Side-chain swaps in a minibinder against SsrA-binding protein

The binder covers a surface on SsrA-binding protein from Rickettsia conorii made of two helical stretches and the strands and loops beside them. Phenylalanine, leucine and isoleucine side chains lie there among many lysines and arginines. Every structure and binding effect described here comes from prediction rather than measurement.

Target sequence: MTEYKKVIAQNKKALFNYFIEERLEAGIVLKGSEVRSLRQGKASIEESHAADTRHEVFLYNCHIAEYEKANRFNHATRRPRKLLLHTKEIKKIIGRIRIKGYTLVALSMYFNKKNKVKVELGIAKGKKLHDKRESIKEKDWKRDQSRLIRQK

Starting binder, 91 residues: DEEEIDLAFFDAGQRVWALINKILDSEAFSGKAAKLLLRVIDFLEKVQAEFEKAETDKEIHKVVAKYFDELEEYEEELEEMLEELEEAEAQ

Computed backbone of the complex, before any changes:
Amino acid sequence: MTEYKKVIAQNKKALFNYFIEERLEAGIVLKGSEVRSLRQGKASIEESHAADTRHEVFLYNCHIAEYEKANRFNHATRRPRKLLLHTKEIKKIIGRIRIKGYTLVALSMYFNKKNKVKVELGIAKGKKLHDKRESIKEKDWKRDQSRLIRQK
Amino acid sequence: DEEEIDLAFFDAGQRVWALINKILDSEAFSGKAAKLLLRVIDFLEKVQAEFEKAETDKEIHKVVAKYFDELEEYEEELEEMLEELEEAEAQ
Repeated sequence: MTEYKKVIAQNKKALFNYFIEERLEAGIVLKGSEVRSLRQGKASIEESHAADTRHEVFLYNCHIAEYEKANRFNHATRRPRKLLLHTKEIKKIIGRIRIKGYTLVALSMYFNKKNKVKVELGIAKGKKLHDKRESIKEKDWKRDQSRLIRQK
Repeated sequence: DEEEIDLAFFDAGQRVWALINKILDSEAFSGKAAKLLLRVIDFLEKVQAEFEKAETDKEIHKVVAKYFDELEEYEEELEEMLEELEEAEAQ
């Protein structure tokens, strides 16, 4: 009837600050204590970043709270976590983020229909408002110069 | 449903940015288009500054609620401008 998607965390500031050209769903390698914390909704993704390392993609600085019942078997809350993507998707990401101005952002974390944790990635470009303003002014000025010349 | 409203706002922001780029790239680009785009850029800077100050989801929603109607109005103006420019290019 409706798609099941239980959102754990969202990176709302990134959704405003970046233009998202493409979204990709990735799996994530988690420890048992991390999955239990995520079921309690205890995660934060706003300070995280995704990057490639040796043809793999990792999520860095994503906070998953310690699970109180795991004691000494708990996880480091901000440990790097491997993202699970098809080889074709990894090659696309690597090729795209090497272009100046492009970056890989983590947009959300959620449980899918099969109760597996997924991370939504965005291939994104920052909204550089100052640069855009200058581009608008420059094009307008050049157009005015062309019109003045043609009027003569 | 504050989350649904927030996501709709961000989706509208994506569409606005795409429209700005299409209008700026138009071969029929005009002074009227330039004035509209500069107003939209000023608006987006104001919104971005308020989002940078927001530390909680409730604060983010207050910014969304404050600016939602104005963002939608700019989206409509940008769509109308793009249609006008596309008609000029076809002639």

The binder's first two helices supply most of the interface. Each step makes one or two swaps in the parent, meaning the best design so far, and compares the variant with it.

The first step changes glutamate 52 to asparagine in the binder's second helix. Next to the parent, the variant is predicted to bind about equally well. Glu52 hydrogen-bonds to target Asn17, whereas the shorter asparagine hardly reaches it, which suggests that this bond is dispensable. The parent stays.

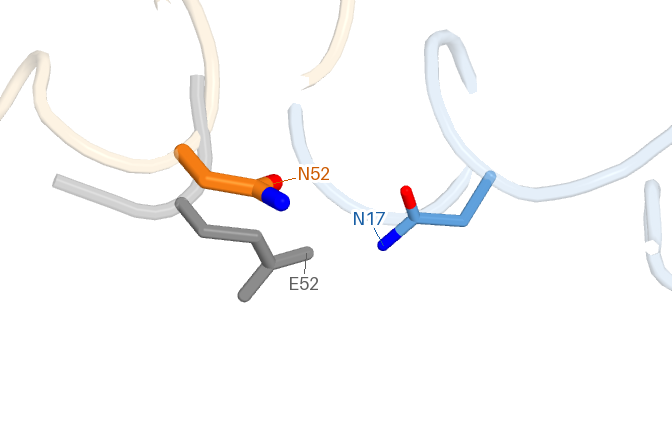
Glutamate 52 to asparagine beside target Asn17, with the old side chain gray, the new one orange and target residues blue. Throughout, dashed lines are the polar contacts of just the one model drawn; the discussion ignores those that don't recur across predictions.

The next swap is tryptophan 17 to tyrosine, in the first helix. Predicted affinity declines from the parent's. Both rings lie against target Phe19, Lys127, Leu129 and Lys132, so the local contacts do not explain the decline. Elsewhere, the binder picks up target Arg143, but its Phe9 and Val47 leave target Phe16, which may contribute. Trp17 is kept.

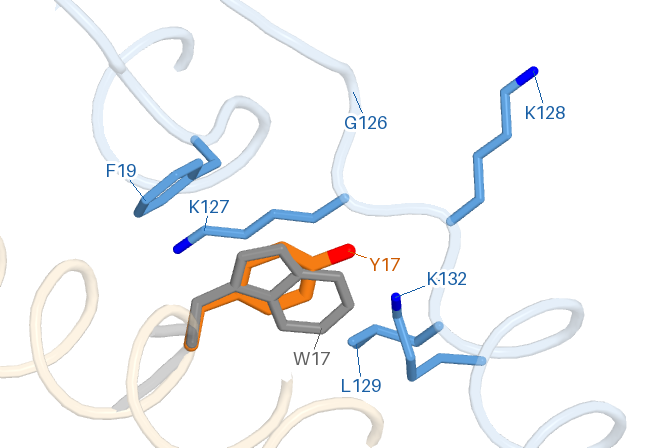
Tryptophan 17 to tyrosine among target Phe19, Lys127, Leu129 and Lys132.

Relative to the parent, changing tryptophan 17 to aspartate makes a poorer binder in the model. Aspartate forms a salt bridge with target Lys127 and still meets Phe19, but gives up the target's Leu129 and Lys132. A charge pair apparently cannot replace a broad ring bridging these residues, and the swap is dropped.

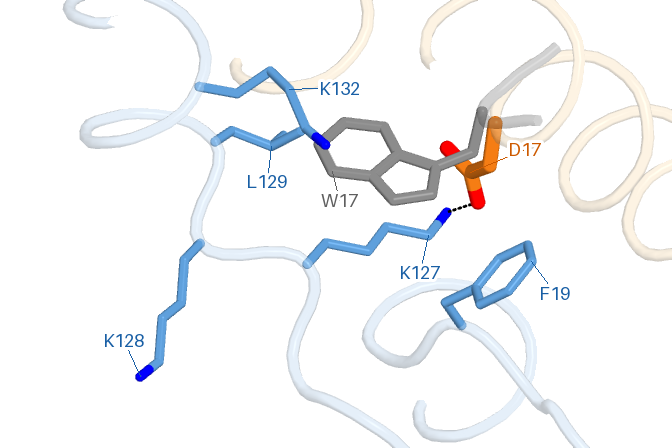
Tryptophan 17 to aspartate among target Phe19, Lys127, Leu129 and Lys132.

Back in the second helix comes glutamine 48 to leucine. Modeling suggests that the binder loses affinity. Gln48 rests on target Phe16 and hydrogen-bonds to target Asn17; leucine touches the target's Lys13 and Phe16 but has no amide to make that bond. Binder Trp17 also shifts its contacts, so the cost may come from rearrangement as well as lost polarity. Gln48 remains.

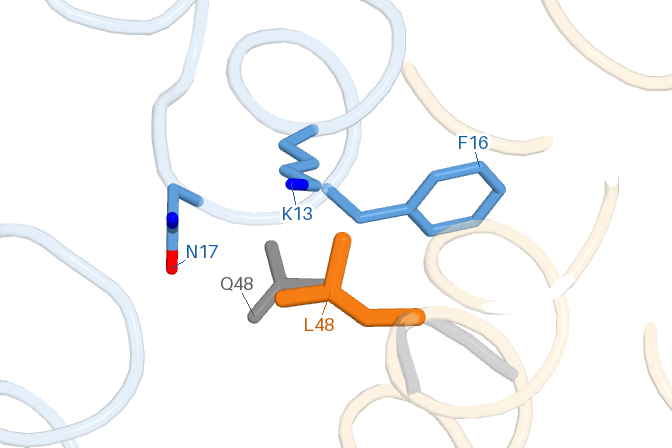
Glutamine 48 to leucine near target Lys13, Phe16 and Asn17, with the old binder laid onto the new pose.

In the same helix, the next step changes leucine 37 to valine. This variant is predicted to bind far worse than the parent. Leu37 sits against target Ile136, while with valine the model finds no reliable placement for the binder. Valine is shorter and less comfortable in a helix, either of which could matter, but there are no new contacts to judge from. The swap is discarded.

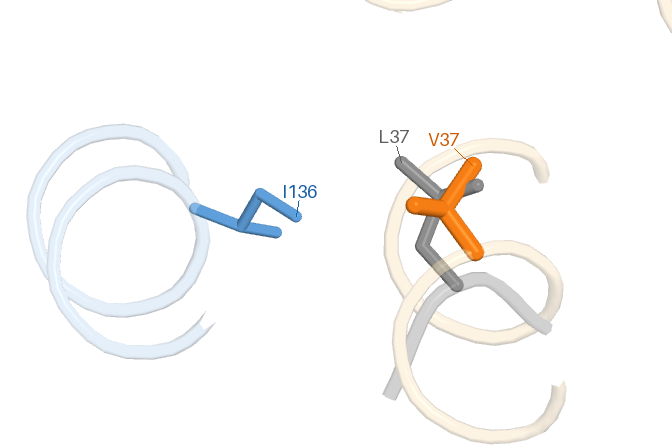
Leucine 37 to valine, shown with target Ile136.

For leucine 7 to methionine, in the first helix, computed affinity improves on the parent's. Leucine only grazes target Gln10 and Leu15, whereas methionine settles against both. Its longer, flexible chain probably closes a gap at this edge of the interface. The Met7 variant becomes the parent.

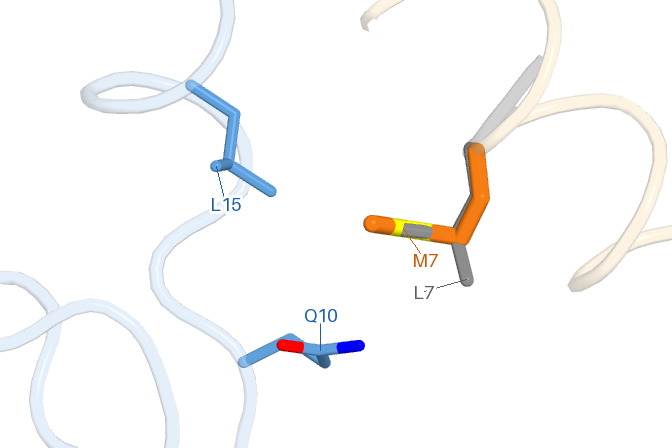
Leucine 7 to methionine beside target Gln10 and Leu15.

Further along that helix, glycine 13 to serine makes a better predicted binder than the parent. Glycine scarcely meets target Lys127; serine lies against target Phe16, and binder Leu44 and Gln48 gain contact with the same ring. The benefit may come from enclosing Phe16 more snugly, or from steadying the helix, since glycine leaves a backbone unusually flexible. Ser13 is carried forward with Met7.

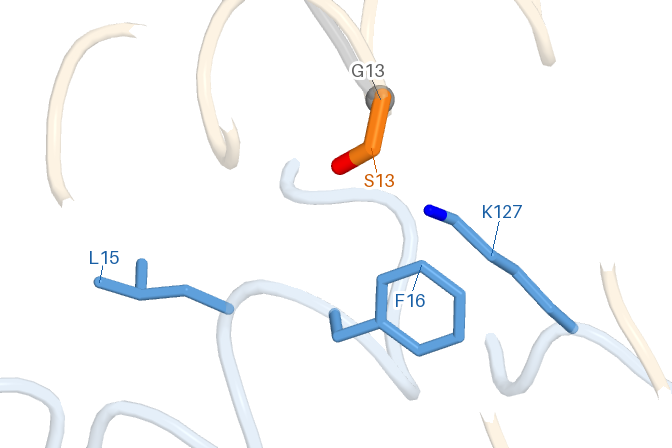
Glycine 13 to serine near target Leu15, Phe16 and Lys127.

Two first-helix swaps now come together, glutamine 14 to asparagine and tryptophan 17 to phenylalanine. Modeling suggests that the binder retains its affinity. Gln14 hydrogen-bonds to the backbone of target Leu15, Tyr18 and Ile20; asparagine bonds to target Lys127 instead, while staying on Phe19. Phenylalanine keeps the tryptophan's partners except target Lys132. A smaller ring is thus tolerated in this setting, although the two effects cannot be separated. Neither swap is adopted.

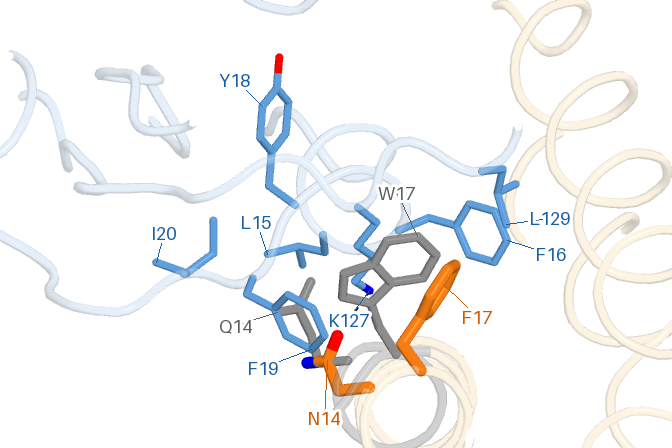
Glutamine 14 to asparagine and tryptophan 17 to phenylalanine, with target Leu15, Tyr18, Phe19, Ile20, Lys127 and Leu129.

Another step pairs serine 26 to lysine, in a loop, with phenylalanine 51 to valine, in the second helix. The variant is expected to bind about as well as the parent. Position 26 bonds to target Lys139 through its backbone, which lysine does too. Phe51 touches target Phe16 and makes a backbone hydrogen bond to target Lys13, while valine simply rests against both. These small trades seem to balance, and the parent is unchanged.

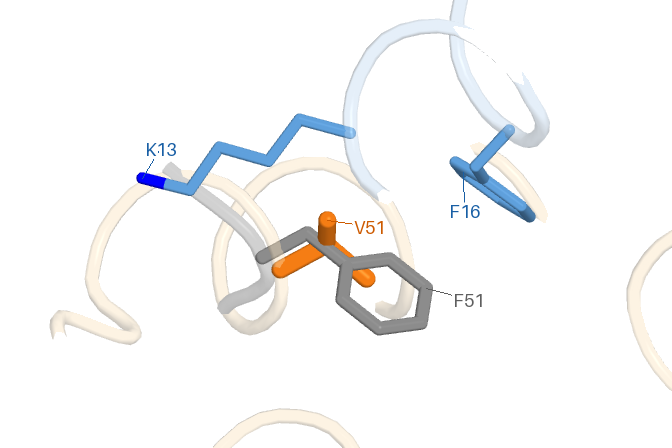
Phenylalanine 51 to valine beside target Lys13 and Phe16.

With phenylalanine 10 to tryptophan, in the first helix, predicted affinity falls far below the parent's. Either ring contacts target Lys12, Leu15 and Phe16. However, binder Met7 loses target Gln10 and Leu15, and the salt bridge to target Lys12 passes from binder Asp6 to Asp57. The bulkier ring plausibly pushes its neighbors off the surface. Phe10 stays.

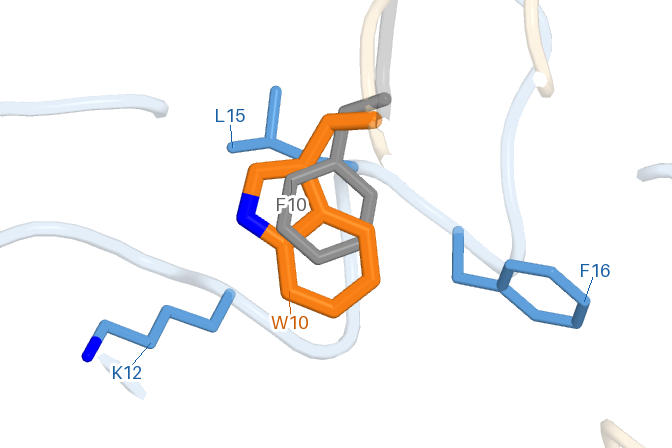
Phenylalanine 10 to tryptophan among target Lys12, Leu15 and Phe16.

One helical turn away, aspartate 6 to glutamine makes a binder roughly equivalent to the parent in the model. The salt bridge with target Lys12 becomes a hydrogen bond, and binder Asp57 pairs with that lysine, perhaps compensating for the missing charge. The parent keeps Asp6.

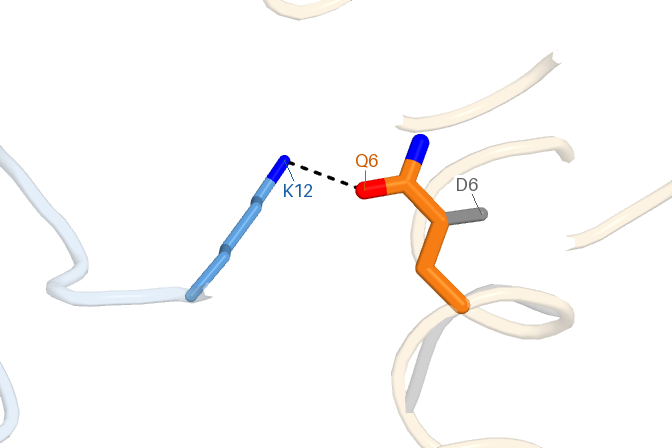
Aspartate 6 to glutamine beside target Lys12.

After a loop swap, serine 30 to aspartate, modeling suggests that affinity holds steady. Serine only brushes target Arg143, and aspartate remains at the fringe of the target's Asp140 and Arg143. The added charge forms no salt bridge and is not carried forward.

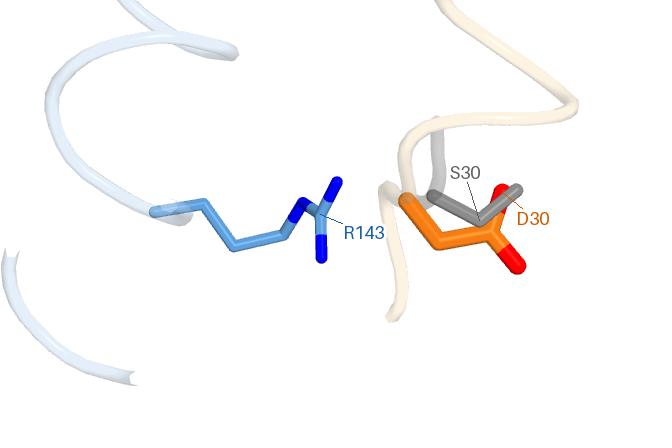
Serine 30 to aspartate near target Arg143.

The next step changes leucine 37 to methionine in the second helix. Beside the parent, this variant is predicted to bind about equally well. Both side chains lean on target Ile136. Taken with the valine result, this suggests that the position needs a hydrophobic side chain with enough reach and no branch next to the backbone. Leu37 is retained.

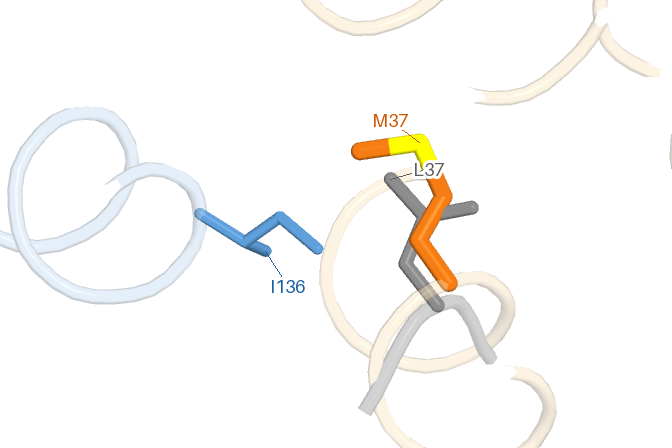
Leucine 37 to methionine beside target Ile136.

At the end of the second helix, phenylalanine 51 to isoleucine is combined with glutamate 52 to asparagine. Computed affinity shows a slight improvement over the parent. Isoleucine fits against target Lys13 and Phe16, and the backbone hydrogen bond to Lys13 moves from binder position 51 to 52. Where Glu52 in this parent only skims Lys13, Asn52 also bonds to target Asn17. Asn52 alone was neutral in an earlier parent, so the small gain can be assigned only to the pair. Both swaps are kept.

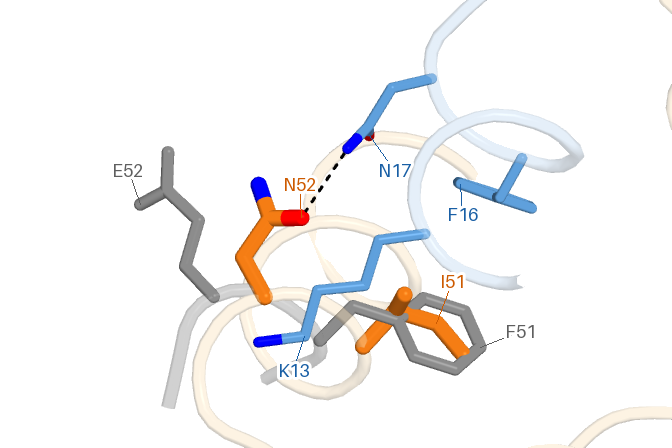
Phenylalanine 51 to isoleucine and glutamate 52 to asparagine, with target Lys13, Phe16 and Asn17.

The best design of the series carries Met7, Ser13, Ile51 and Asn52, and is predicted to bind far better than the start.

Final binder: DEEEIDMAFFDASQRVWALINKILDSEAFSGKAAKLLLRVIDFLEKVQAEINKAETDKEIHKVVAKYFDELEEYEEELEEMLEELEEAEAQ

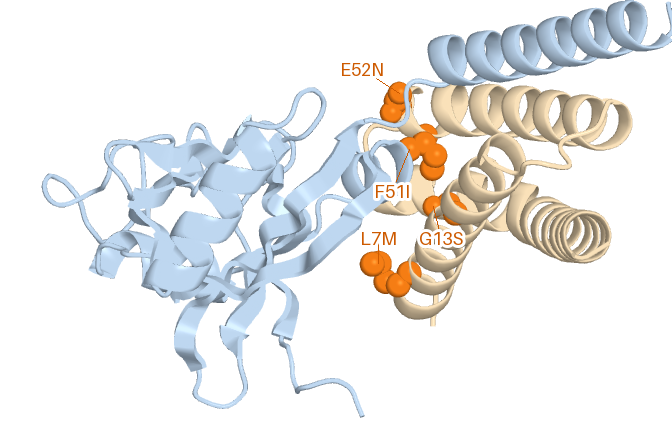
The whole final complex, with the target pale blue, the binder pale orange and side chains that differ from the start as orange spheres.

The predictions favor close packing around the target's Leu15 and Phe16. On the binder, that means methionine at 7, phenylalanine at 10, serine over glycine at 13, glutamine over leucine at 48 and, by a small margin, isoleucine at 51 together with asparagine at 52. They also favor tryptophan at 17 to span target Phe19, Leu129 and Lys132, though phenylalanine serves alongside binder Asn14, and leucine or methionine at 37 to reach target Ile136.

Although this surface is rich in positive charge, adding or removing an acid at binder positions 6, 30 and 52 makes little predicted difference. The swaps to avoid are above all tryptophan at 10 and valine at 37, followed by tyrosine or aspartate at 17 and leucine at 48.